# Tuning a nanobody against a Spirosoma DUF4253 protein

The starting design is a 117-residue nanobody that lies across a helix and neighbouring loops of its target, a DUF4253 domain-containing protein from Spirosoma. All structures and outcomes here are computed predictions, and none has been measured.

The target, possibly one domain of the full protein: MVYCREIYFESYPPSIEKIVERVGQRTGIKVTYLADKWLLTNPANIADFFSLYPDEANTITLLNEGEVTDLLRATLYTLLEMGGYYSEWTC

The starting nanobody, numbered sequentially rather than by an antibody scheme: QVQLAESGGGLVQPGGSLRLSCSASGGTDDLLQEGWYRQAPGKQRELVASIVNELPSTTNYADSVKGRFTISRDNVEKRVYLEMNNLKPEDTAVYYCNAVDVFGQYWGQGTQVTVSS

Co-folded model of the target and the binder:
């Protein structure tokens, strides 16, 4: 099952690099991303991955195809701590 | 399943104050953030204030309410409050309590706030 989360920011959203840095600090997991696609993976479990990318209208979008994991939760918490909020719409 | 219930709405004169309350029940242990949104007639629902469900709590406010509104949470009673001061006619709207987890979000039924002479 694919879950999509749109996280809106009142002003300019943080860079993906800054988000990933804070997620690593929160979890102790060395988060990996690939090429120009922001695919976040847990090196200890390669089935544990999701996509993170900037989108239109000051949003950061999360797409996950696997189970909800500690890495995904930590990333959502981090986005919300940085001033994000869920829109009334879901993708 | 999280259930949300708002209270505290009403009619108030410009410059007045109201305190909105939202109680949360059900599977509340996994909530990431709670907040207040409002919707005026003919407008889209907009964020008013949000509070992250982790200590120390981070709060966020819409620019139009900064300095006038305060969001807070009572972790013991599982209640979220919105203190609204120096109310203006443009604050007239239905106010909705909101809570989010990793799967999505939950809404209350809404409470009407009317600011008029």
């Amino acid at each position: 099952m694919v879950y999509c989360r749109e996280i809106y920011f009142e002003s300019y959203p943080p860079s993906i690099e800054k988000i990933v840095e804070r997620v690593g600090q929160r979890t102790g997991i060395k988060v990996t991303y690939l090429a120009d696609k922001w695919l976040l993976t847990n090196p200890a479990n390669i089935a544990d991955f999701f996509s993170l990318y900037p989108d239109e209208a000051n949003t950061i979008t999360l797409l996950n195809e696997g189970e909800v994991t500690d890495l995904l939760r930590a990333t959502l918490y981090t986005l919300l701590e940085m001033g994000g909020y869920y829109s009334e719409w879901t993708c | 399943q999280v259930q949300l219930a708002e209270s505290g709405g009403g009619l108030v004169q410009p410059g007045g104050s109201l305190r909105l309350s939202c109680s949360a029940s059900g599977g509340t242990d996994d909530l990431l953030q709670e907040g207040w949104y409002r919707q005026a007639p003919g407008k889209q629902r907009e964020l008013v204030a949000s509070i992250v469900n982790e200590l120390p709590s981070t709060t966020n406010y819409a620019d139009s309410v900064k300095g006038r509104f305060t969001i807070s949470r009572d972790n013991v009673e599982k209640r979220v409050y919105l203190e609204m001061n120096n109310l203006k006619p443009e604050d007239t709207a239905v106010y909705y309590c909101n809570a989010v987890d990793v799967f999505g979000q939950y809404w209350g039924q809404g409470t009407q706030v009317t600011v008029s002479s």

The binder's Leu32 in CDR1 and Val52 in CDR2 rest on the target helix carrying Leu76, Tyr77, Leu80 and Glu81. CDR3 reaches the target's Arg5, Val68 and Tyr86, while framework residues Tyr37 and Leu47 cover its Tyr85. Each trial alters the template, meaning the best design so far.

## 1. Gly104Asn

Gly104, in the binder's CDR3, only grazes the target's Arg5 and Tyr86. With asparagine here, does predicted binding go up, go down or stay flat?

Up, and the variant becomes the template. Asn104 makes equally little contact, but nearby Val102 trades the target's Val68 for packing and a backbone hydrogen bond with Tyr3. Replacing a flexible glycine may settle the loop into a more useful shape.

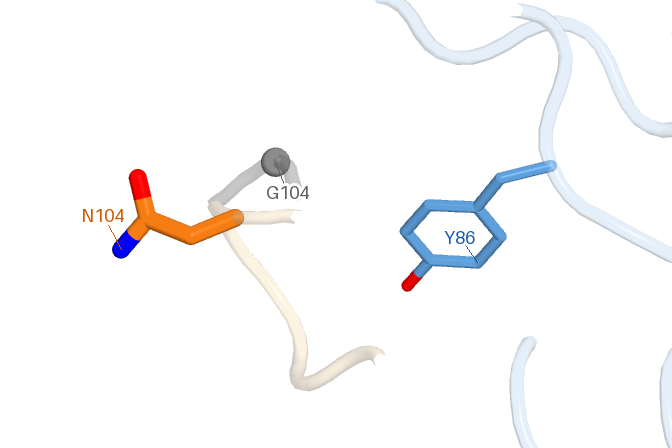
Gly104Asn beside the target's Tyr86, with the old side chain gray, the new one orange and target residues blue. Only one of the repeated predictions is pictured each time, with dashes for its possible hydrogen bonds; the description keeps to bonds found in a majority of the models.

## 2. Pro56Ile

The binder's Pro56 sits in CDR2 with no lasting target contact. Does isoleucine weaken or strengthen modelled binding?

It weakens it, so the template stands. Ile56 finds no steady partner either, and although the binder's Tyr37 gains a hydrogen bond to the target's Tyr86 backbone, the contacts don't explain the decline.

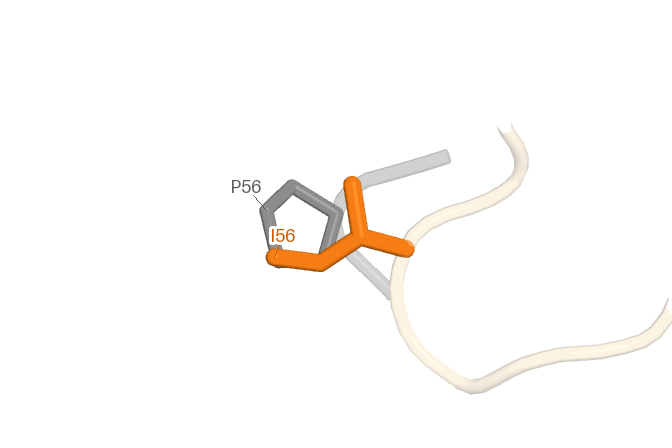
Pro56Ile, with no target residue near enough to draw.

## 3. Gln33Phe/Val52Ile/Gln105Phe

In CDR1, Gln33 touches the target's Leu80 and hydrogen-bonds to its Gly84 backbone. Val52 lies against Tyr77, Leu80 and Glu81, while CDR3's Gln105 rests on Tyr86 and bonds to the Ser87 backbone. Suppose someone claims these substitutions make a better binder. Do the predictions agree?

They disagree: it fares worse and is dropped. Phe33 adds the target's Tyr85 and Tyr86, and Phe105 adds Arg5 and Thr90, but Ile52 loses Tyr77. Both glutamines' hydrogen bonds vanish, as does the one from the binder's Asp101 to Tyr86. Extra packing may not repay those losses, though no single substitution can be blamed.

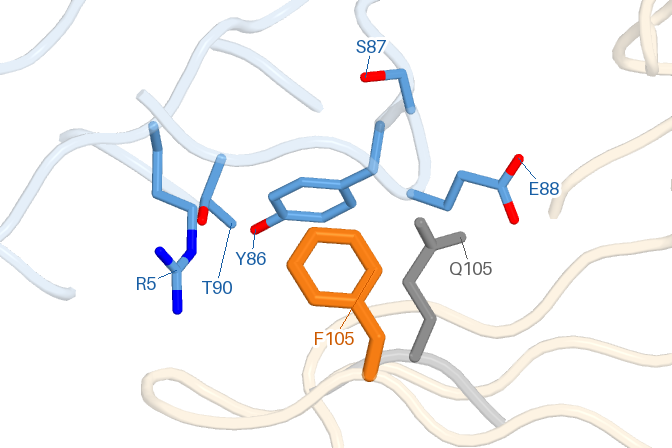
Gln105Phe among the target's Arg5, Tyr86, Ser87, Glu88 and Thr90.

## 4. Leu55Ile

Leu55, in CDR2, has no consistent contact with the template's target. Would isoleucine be expected to mature affinity?

No, predicted affinity erodes, and leucine stays. Ile55 remains out of contact, while the binder's Val102 regains the target's Val68. Branching closer to the backbone might strain the loop, but the contacts offer no explanation.

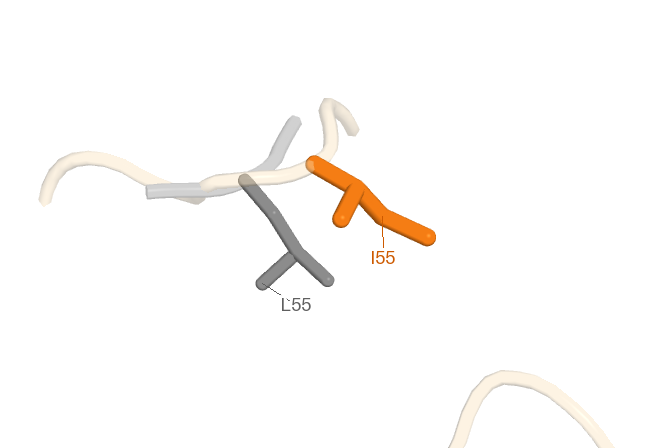
Leu55Ile, with no target residue within drawing range.

## 5. Asp30Asn/Leu32Tyr

In CDR1, Asp30 makes a backbone hydrogen bond to the target's Arg73, and Leu32 nestles against Arg73, Leu76 and Leu80. How does this pair of substitutions affect the modelled bound state?

It destabilises it, and neither is kept. Asn30 loses its hold, and Tyr32 contacts Leu76, Tyr77 and Leu80. The binder's Val102 gains Val68 but leaves Leu76. The larger ring may displace its neighbours, or removing a negative charge near Arg73 may hurt.

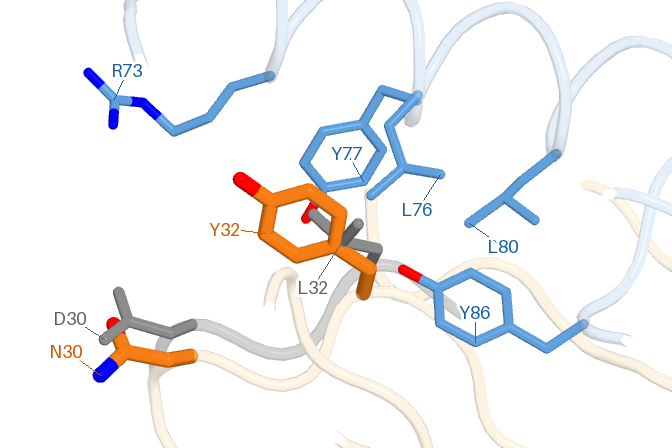
Leu32Tyr and Asp30Asn with the target's Arg73, Leu76, Tyr77, Leu80 and Tyr86.

## 6. Gln33Ala/Phe103Leu

Gln33 contacts the target's Leu80 and Gly84 backbone. Phe103, in CDR3, covers Tyr3 and Val68 and makes a backbone hydrogen bond to Arg5. Would two smaller side chains make the binder better?

Probably, yes: the prediction improves, and this becomes the template. Ala33 merely brushes Leu80, and Leu103 keeps Tyr3 and the Arg5 bond but releases Val68. The binder's Val102 now reaches both Val68 and Leu72. Less bulk may let CDR3 seat more closely, though the credit belongs to the pair.

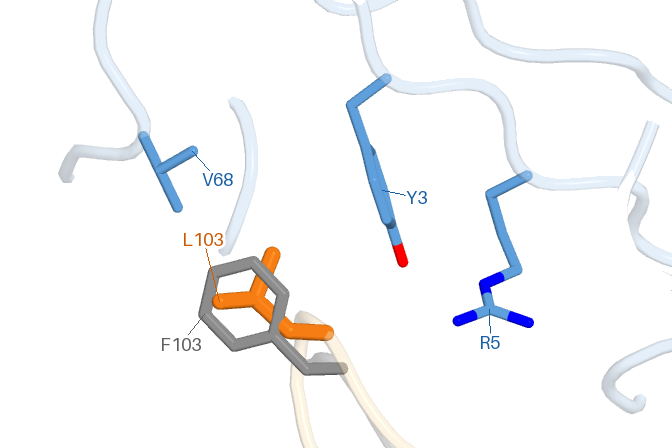
Phe103Leu beside the target's Tyr3, Arg5 and Val68.

## 7. Glu54Trp/Pro56Ile/Leu103Phe

Glu54, in CDR2, forms a salt bridge with the target's Arg26 and touches Tyr77, but sits near the like-charged Glu81. Pro56 has no steady contact, and Leu103 holds Tyr3 and Arg5. Is predicted binding up, down or flat with all three replaced?

Up, and all three enter the template. Trp54 spreads over Arg26, Ala74, Tyr77 and Glu81, the binder's Leu55 now meets Arg26, and Ile56 skims Arg26 and Glu81. Phe103 recovers Val68. Elsewhere, the binder's Arg45 loses its salt bridge to Glu88, and Val102 leaves Leu72.

Tryptophan plausibly helps by covering a broad patch while removing charge repulsion. Pro56Ile did worse alone on an earlier template, but this trial cannot separate the contributions.

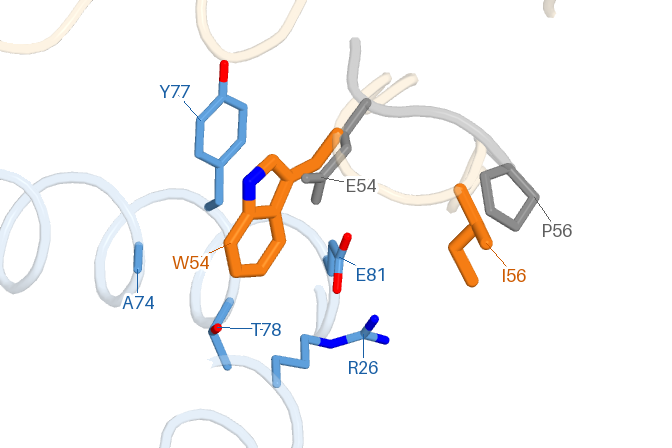
Glu54Trp and Pro56Ile with the target's Arg26, Ala74, Tyr77, Thr78 and Glu81.

## 8. Val52Leu/Phe103Leu

Val52 sits on the target's Tyr77, Leu80 and Glu81, while Phe103 engages Tyr3, Val68 and Arg5. Does leucine at both positions weaken or strengthen predicted binding?

It weakens it greatly, and the template stands. Leu52 keeps valine's partners, and Leu103 gives up Val68. The binder's Trp54 also loses Glu81, and Leu55 loses Arg26. Since Leu103 was tolerated earlier, a reasonable suspicion is that the longer Leu52 pushes CDR2 out of place.

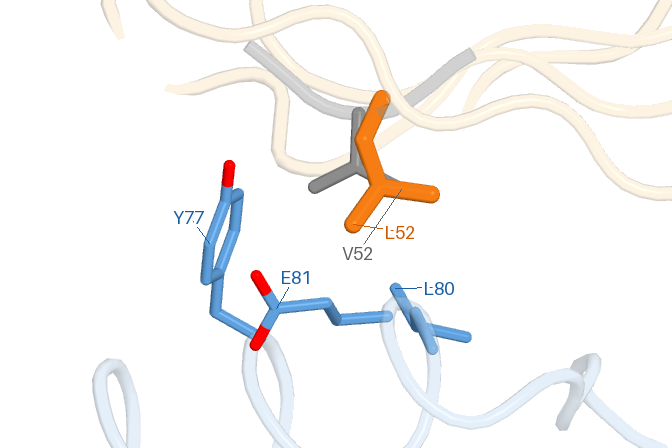
Val52Leu against the target's Tyr77, Leu80 and Glu81.

## 9. Asp101Asn

Asp101, in CDR3, hydrogen-bonds through its backbone to the target's Tyr86. Do the predictions support a claim that asparagine binds better?

No, it comes out about equal, and aspartate stays. The backbone bond survives, and the binder's Arg45 regains its salt bridge with the target's Glu88. The negative charge at position 101 appears dispensable.

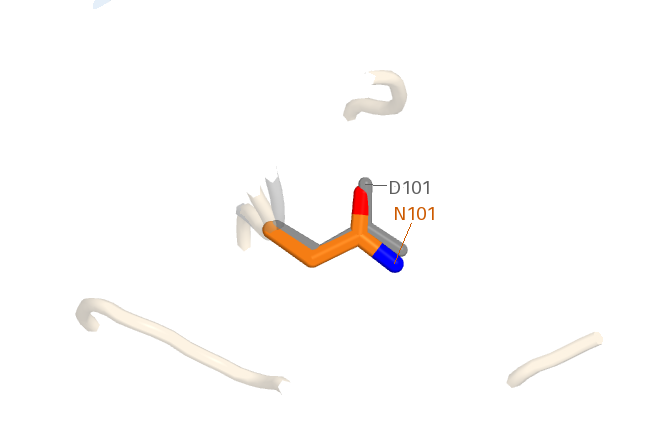
Asp101Asn, with no target residue close enough to show.

## 10. Leu31Ile/Asn53Glu/Val100Met

Leu31 in CDR1 and Asn53 in CDR2 lightly touch the target's Tyr77, while CDR3's Val100 leans on Tyr86. Would this combination count as affinity maturation in the model?

No, predicted affinity falls, and it is discarded. Ile31 and Glu53 stay marginal. Met100 and the binder's Ala33 both gain packing with Leu80, but Val102 loses its backbone hydrogen bond to Tyr86. Methionine may shift CDR3, although the other substitutions could also be responsible.

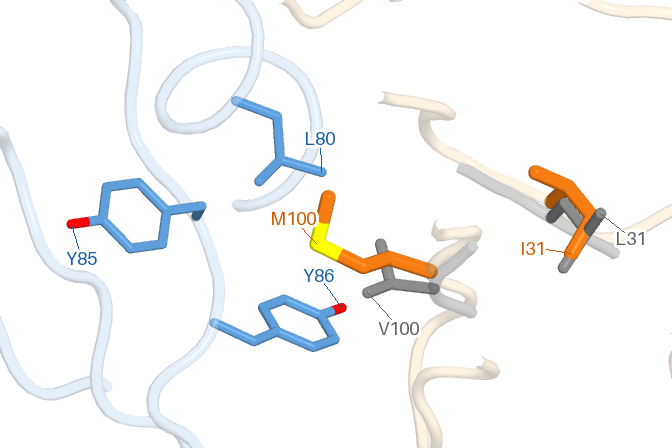
Val100Met and Leu31Ile with the target's Leu80, Tyr85 and Tyr86.

## 11. Trp54Ser/Val102Asp

Trp54 covers the target's Arg26, Ala74, Tyr77 and Glu81. Val102 sits among Tyr3, Val68, Arg73 and Leu76, with backbone hydrogen bonds to Tyr3 and Tyr86. What happens to the modelled bound state?

It is severely destabilised, and the variant is rejected. No reliable pose emerges, so new contacts cannot be read. Serine removes a large packing surface, and aspartate would put a charge in a mostly hydrophobic site. Either could be costly.

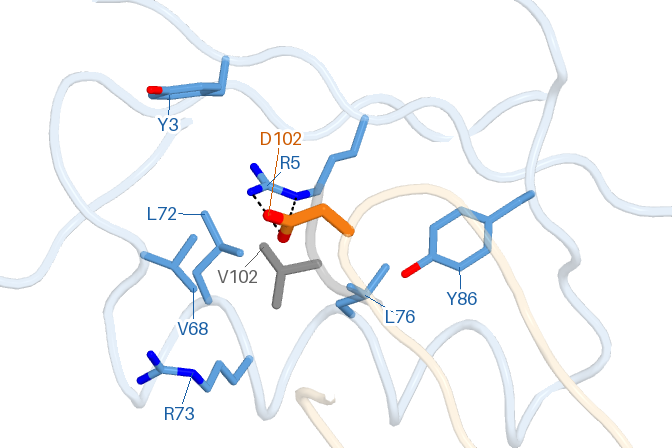
Val102Asp with the target's Tyr3, Arg5, Val68, Leu72, Arg73, Leu76 and Tyr86.

## 12. Asp101Met

The template's Asp101 has its backbone bond to the target's Tyr86. Would methionine make the binder better?

Probably not: the prediction is worse, so aspartate remains. The bond persists, and the contacts give no reason for the drop. Given that asparagine was neutral, a short polar side chain may suit this loop better than a long hydrophobic one.

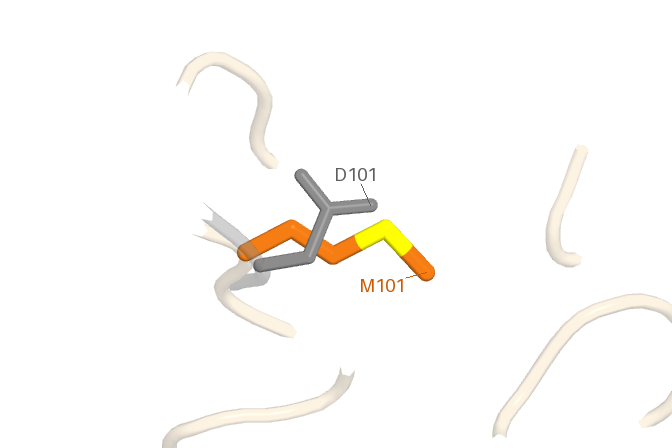
Asp101Met, with no target residue near enough to appear.

## 13. Ala33Ser/Trp54Leu

Ala33 just brushes the target's Leu80, while Trp54 spans Arg26, Ala74, Tyr77 and Glu81. Does predicted binding rise, fall or hold level?

It falls, and the template is unchanged. Ser33 behaves much like alanine, but Leu54 retains only Tyr77. The binder's Leu55 leaves Arg26, and framework Asn60 loses a hydrogen bond to the Glu81 backbone. Leucine seems too small for this patch, though serine may share the blame.

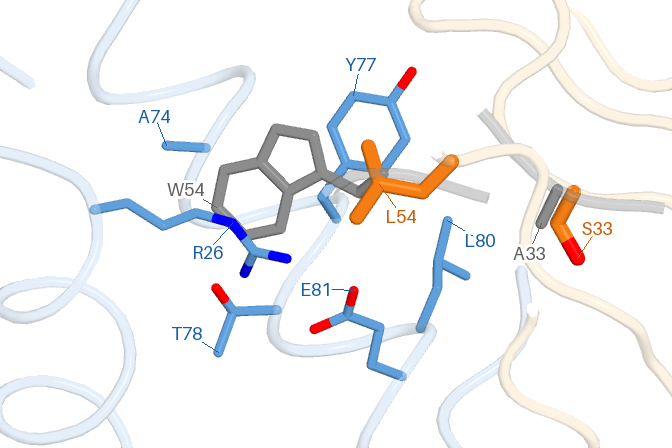
Trp54Leu and Ala33Ser with the target's Arg26, Ala74, Tyr77, Thr78, Leu80 and Glu81.

## 14. Leu32Thr

Leu32 now fits against the target's Leu76, Tyr77 and Leu80. Is threonine expected to weaken or strengthen binding?

Predicted binding weakens sharply, so leucine stays. Thr32 no longer reaches Leu76, the binder's Val52 loses Tyr77, and Asn60 loses its bond to Glu81. A shorter, more polar side chain probably underfills this hydrophobic site.

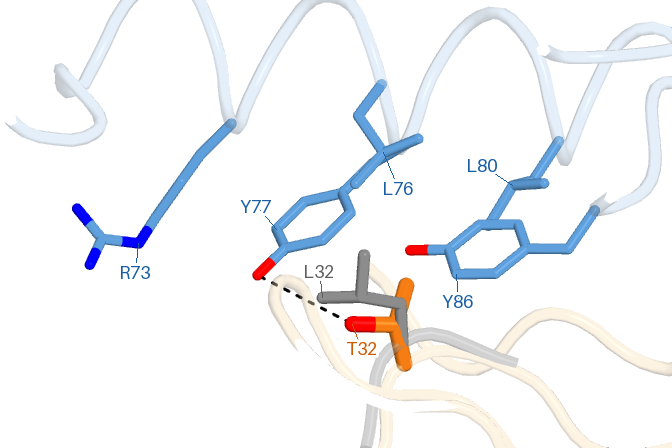
Leu32Thr with the target's Arg73, Leu76, Tyr77, Leu80 and Tyr86.

## 15. Leu32Phe

Here the same leucine, resting on the target's Leu76, Tyr77 and Leu80, becomes phenylalanine. Does the claim of a better binder hold up in the model?

No, it is predicted to bind far worse and is set aside. Phe32 gains Arg73 but loses Leu80. The binder's Thr58 and Asn60 lose their contacts with Glu81, and Val102 loses its bond to Tyr86. Together with the threonine and tyrosine variants, this suggests that the site needs leucine's size and shape as well as its hydrophobicity.

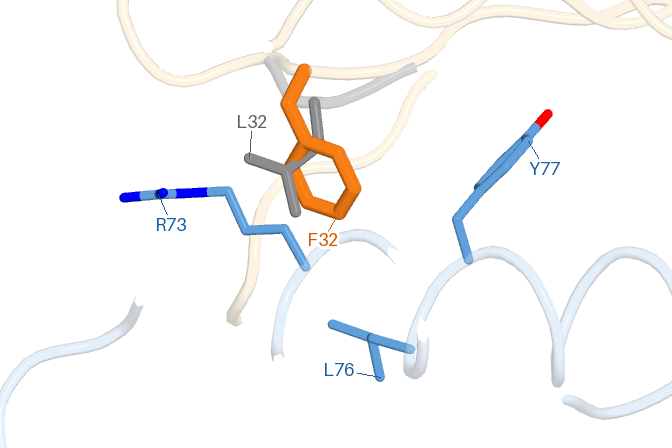
Leu32Phe with the target's Arg73, Leu76 and Tyr77, the old binder overlaid on the new pose.

## 16. Val52Gln/Val100Lys

Val52 contacts the target's Tyr77, Leu80 and Glu81, and Val100 contacts Tyr86. Would these substitutions be predicted to mature affinity?

No, predicted affinity drops steeply, and both valines stay. The variant has no trustworthy pose. Long polar or charged side chains probably fit poorly on these largely hydrophobic surfaces, but their separate effects are unknown.

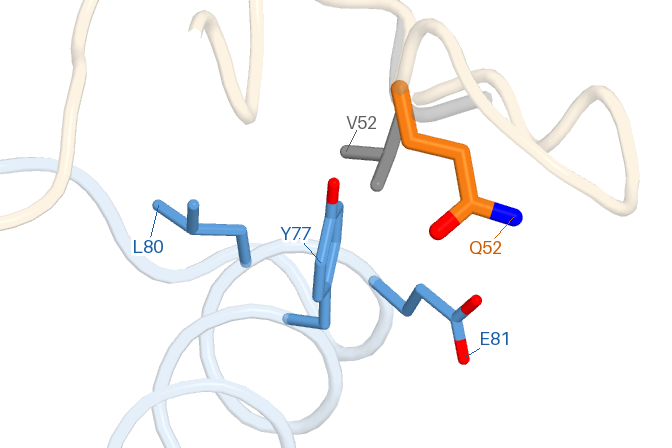
Val52Gln with the target's Tyr77, Leu80 and Glu81, the variant overlaid on the earlier design's pose.

## 17. Trp54Leu/Phe103Leu/Asn104Asp

Trp54 lies over the target's Arg26, Ala74, Tyr77 and Glu81. Phe103 engages Tyr3, Val68 and Arg5, while Asn104 grazes Arg5 and Tyr86. How does the modelled bound state respond?

It is strongly destabilised, with no dependable pose, and the template stands. Shrinking aromatic side chains in both CDR2 and CDR3 may remove too much packing, and the new charge could also contribute.

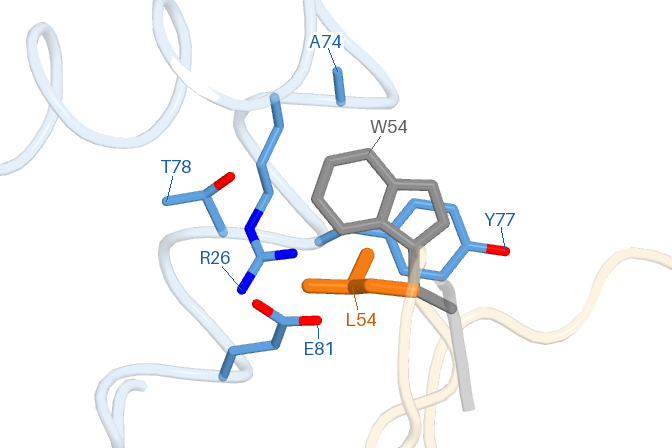
Trp54Leu with the target's Arg26, Ala74, Tyr77, Thr78 and Glu81, the variant superimposed on the earlier design's pose.

## The best design

The best design comes from trial 7 and carries Gln33Ala/Glu54Trp/Pro56Ile/Gly104Asn, with position 103 back at phenylalanine. It is predicted to bind far better than the start, and its interface is modelled with confidence.

Its sequence: QVQLAESGGGLVQPGGSLRLSCSASGGTDDLLAEGWYRQAPGKQRELVASIVNWLISTTNYADSVKGRFTISRDNVEKRVYLEMNNLKPEDTAVYYCNAVDVFNQYWGQGTQVTVSS

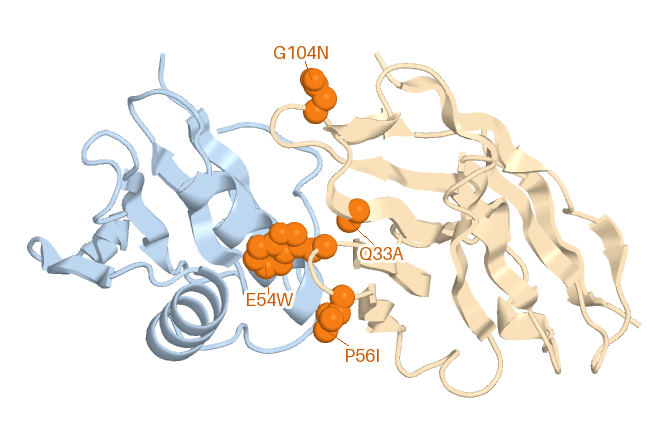
The final complex, with the target pale blue, the binder pale orange and side chains that differ from the start as orange spheres.

## What this target wants

The predictions favor closely fitted hydrophobic side chains along the target's helix. The clearest case is the binder's Leu32 on Leu76, Tyr77 and Leu80, where both threonine and phenylalanine fare far worse. Evidence from combined substitutions points to a compact valine at binder position 52, a broad tryptophan at 54 stretching from the target's Arg26 to Glu81, and a small residue at 33.

In CDR3, they favor Val100 on the target's Tyr86, Val102 among Tyr3, Val68 and Leu76, and Phe103 over Tyr3 and Val68. Position 101 accepts aspartate or asparagine, and asparagine beats glycine at 104. The loop's hydrogen bonds to the target's Tyr3, Arg5, Tyr86 and Ser87 look worth preserving, as does the framework's hold on Tyr85 and the Glu81 backbone.

The predictions argue against resizing binder positions 32 and 52, shrinking Trp54, or placing polar or charged side chains at 52, 100 and 102. They also discourage adding bulk that gains local packing at the expense of neighbouring hydrogen bonds.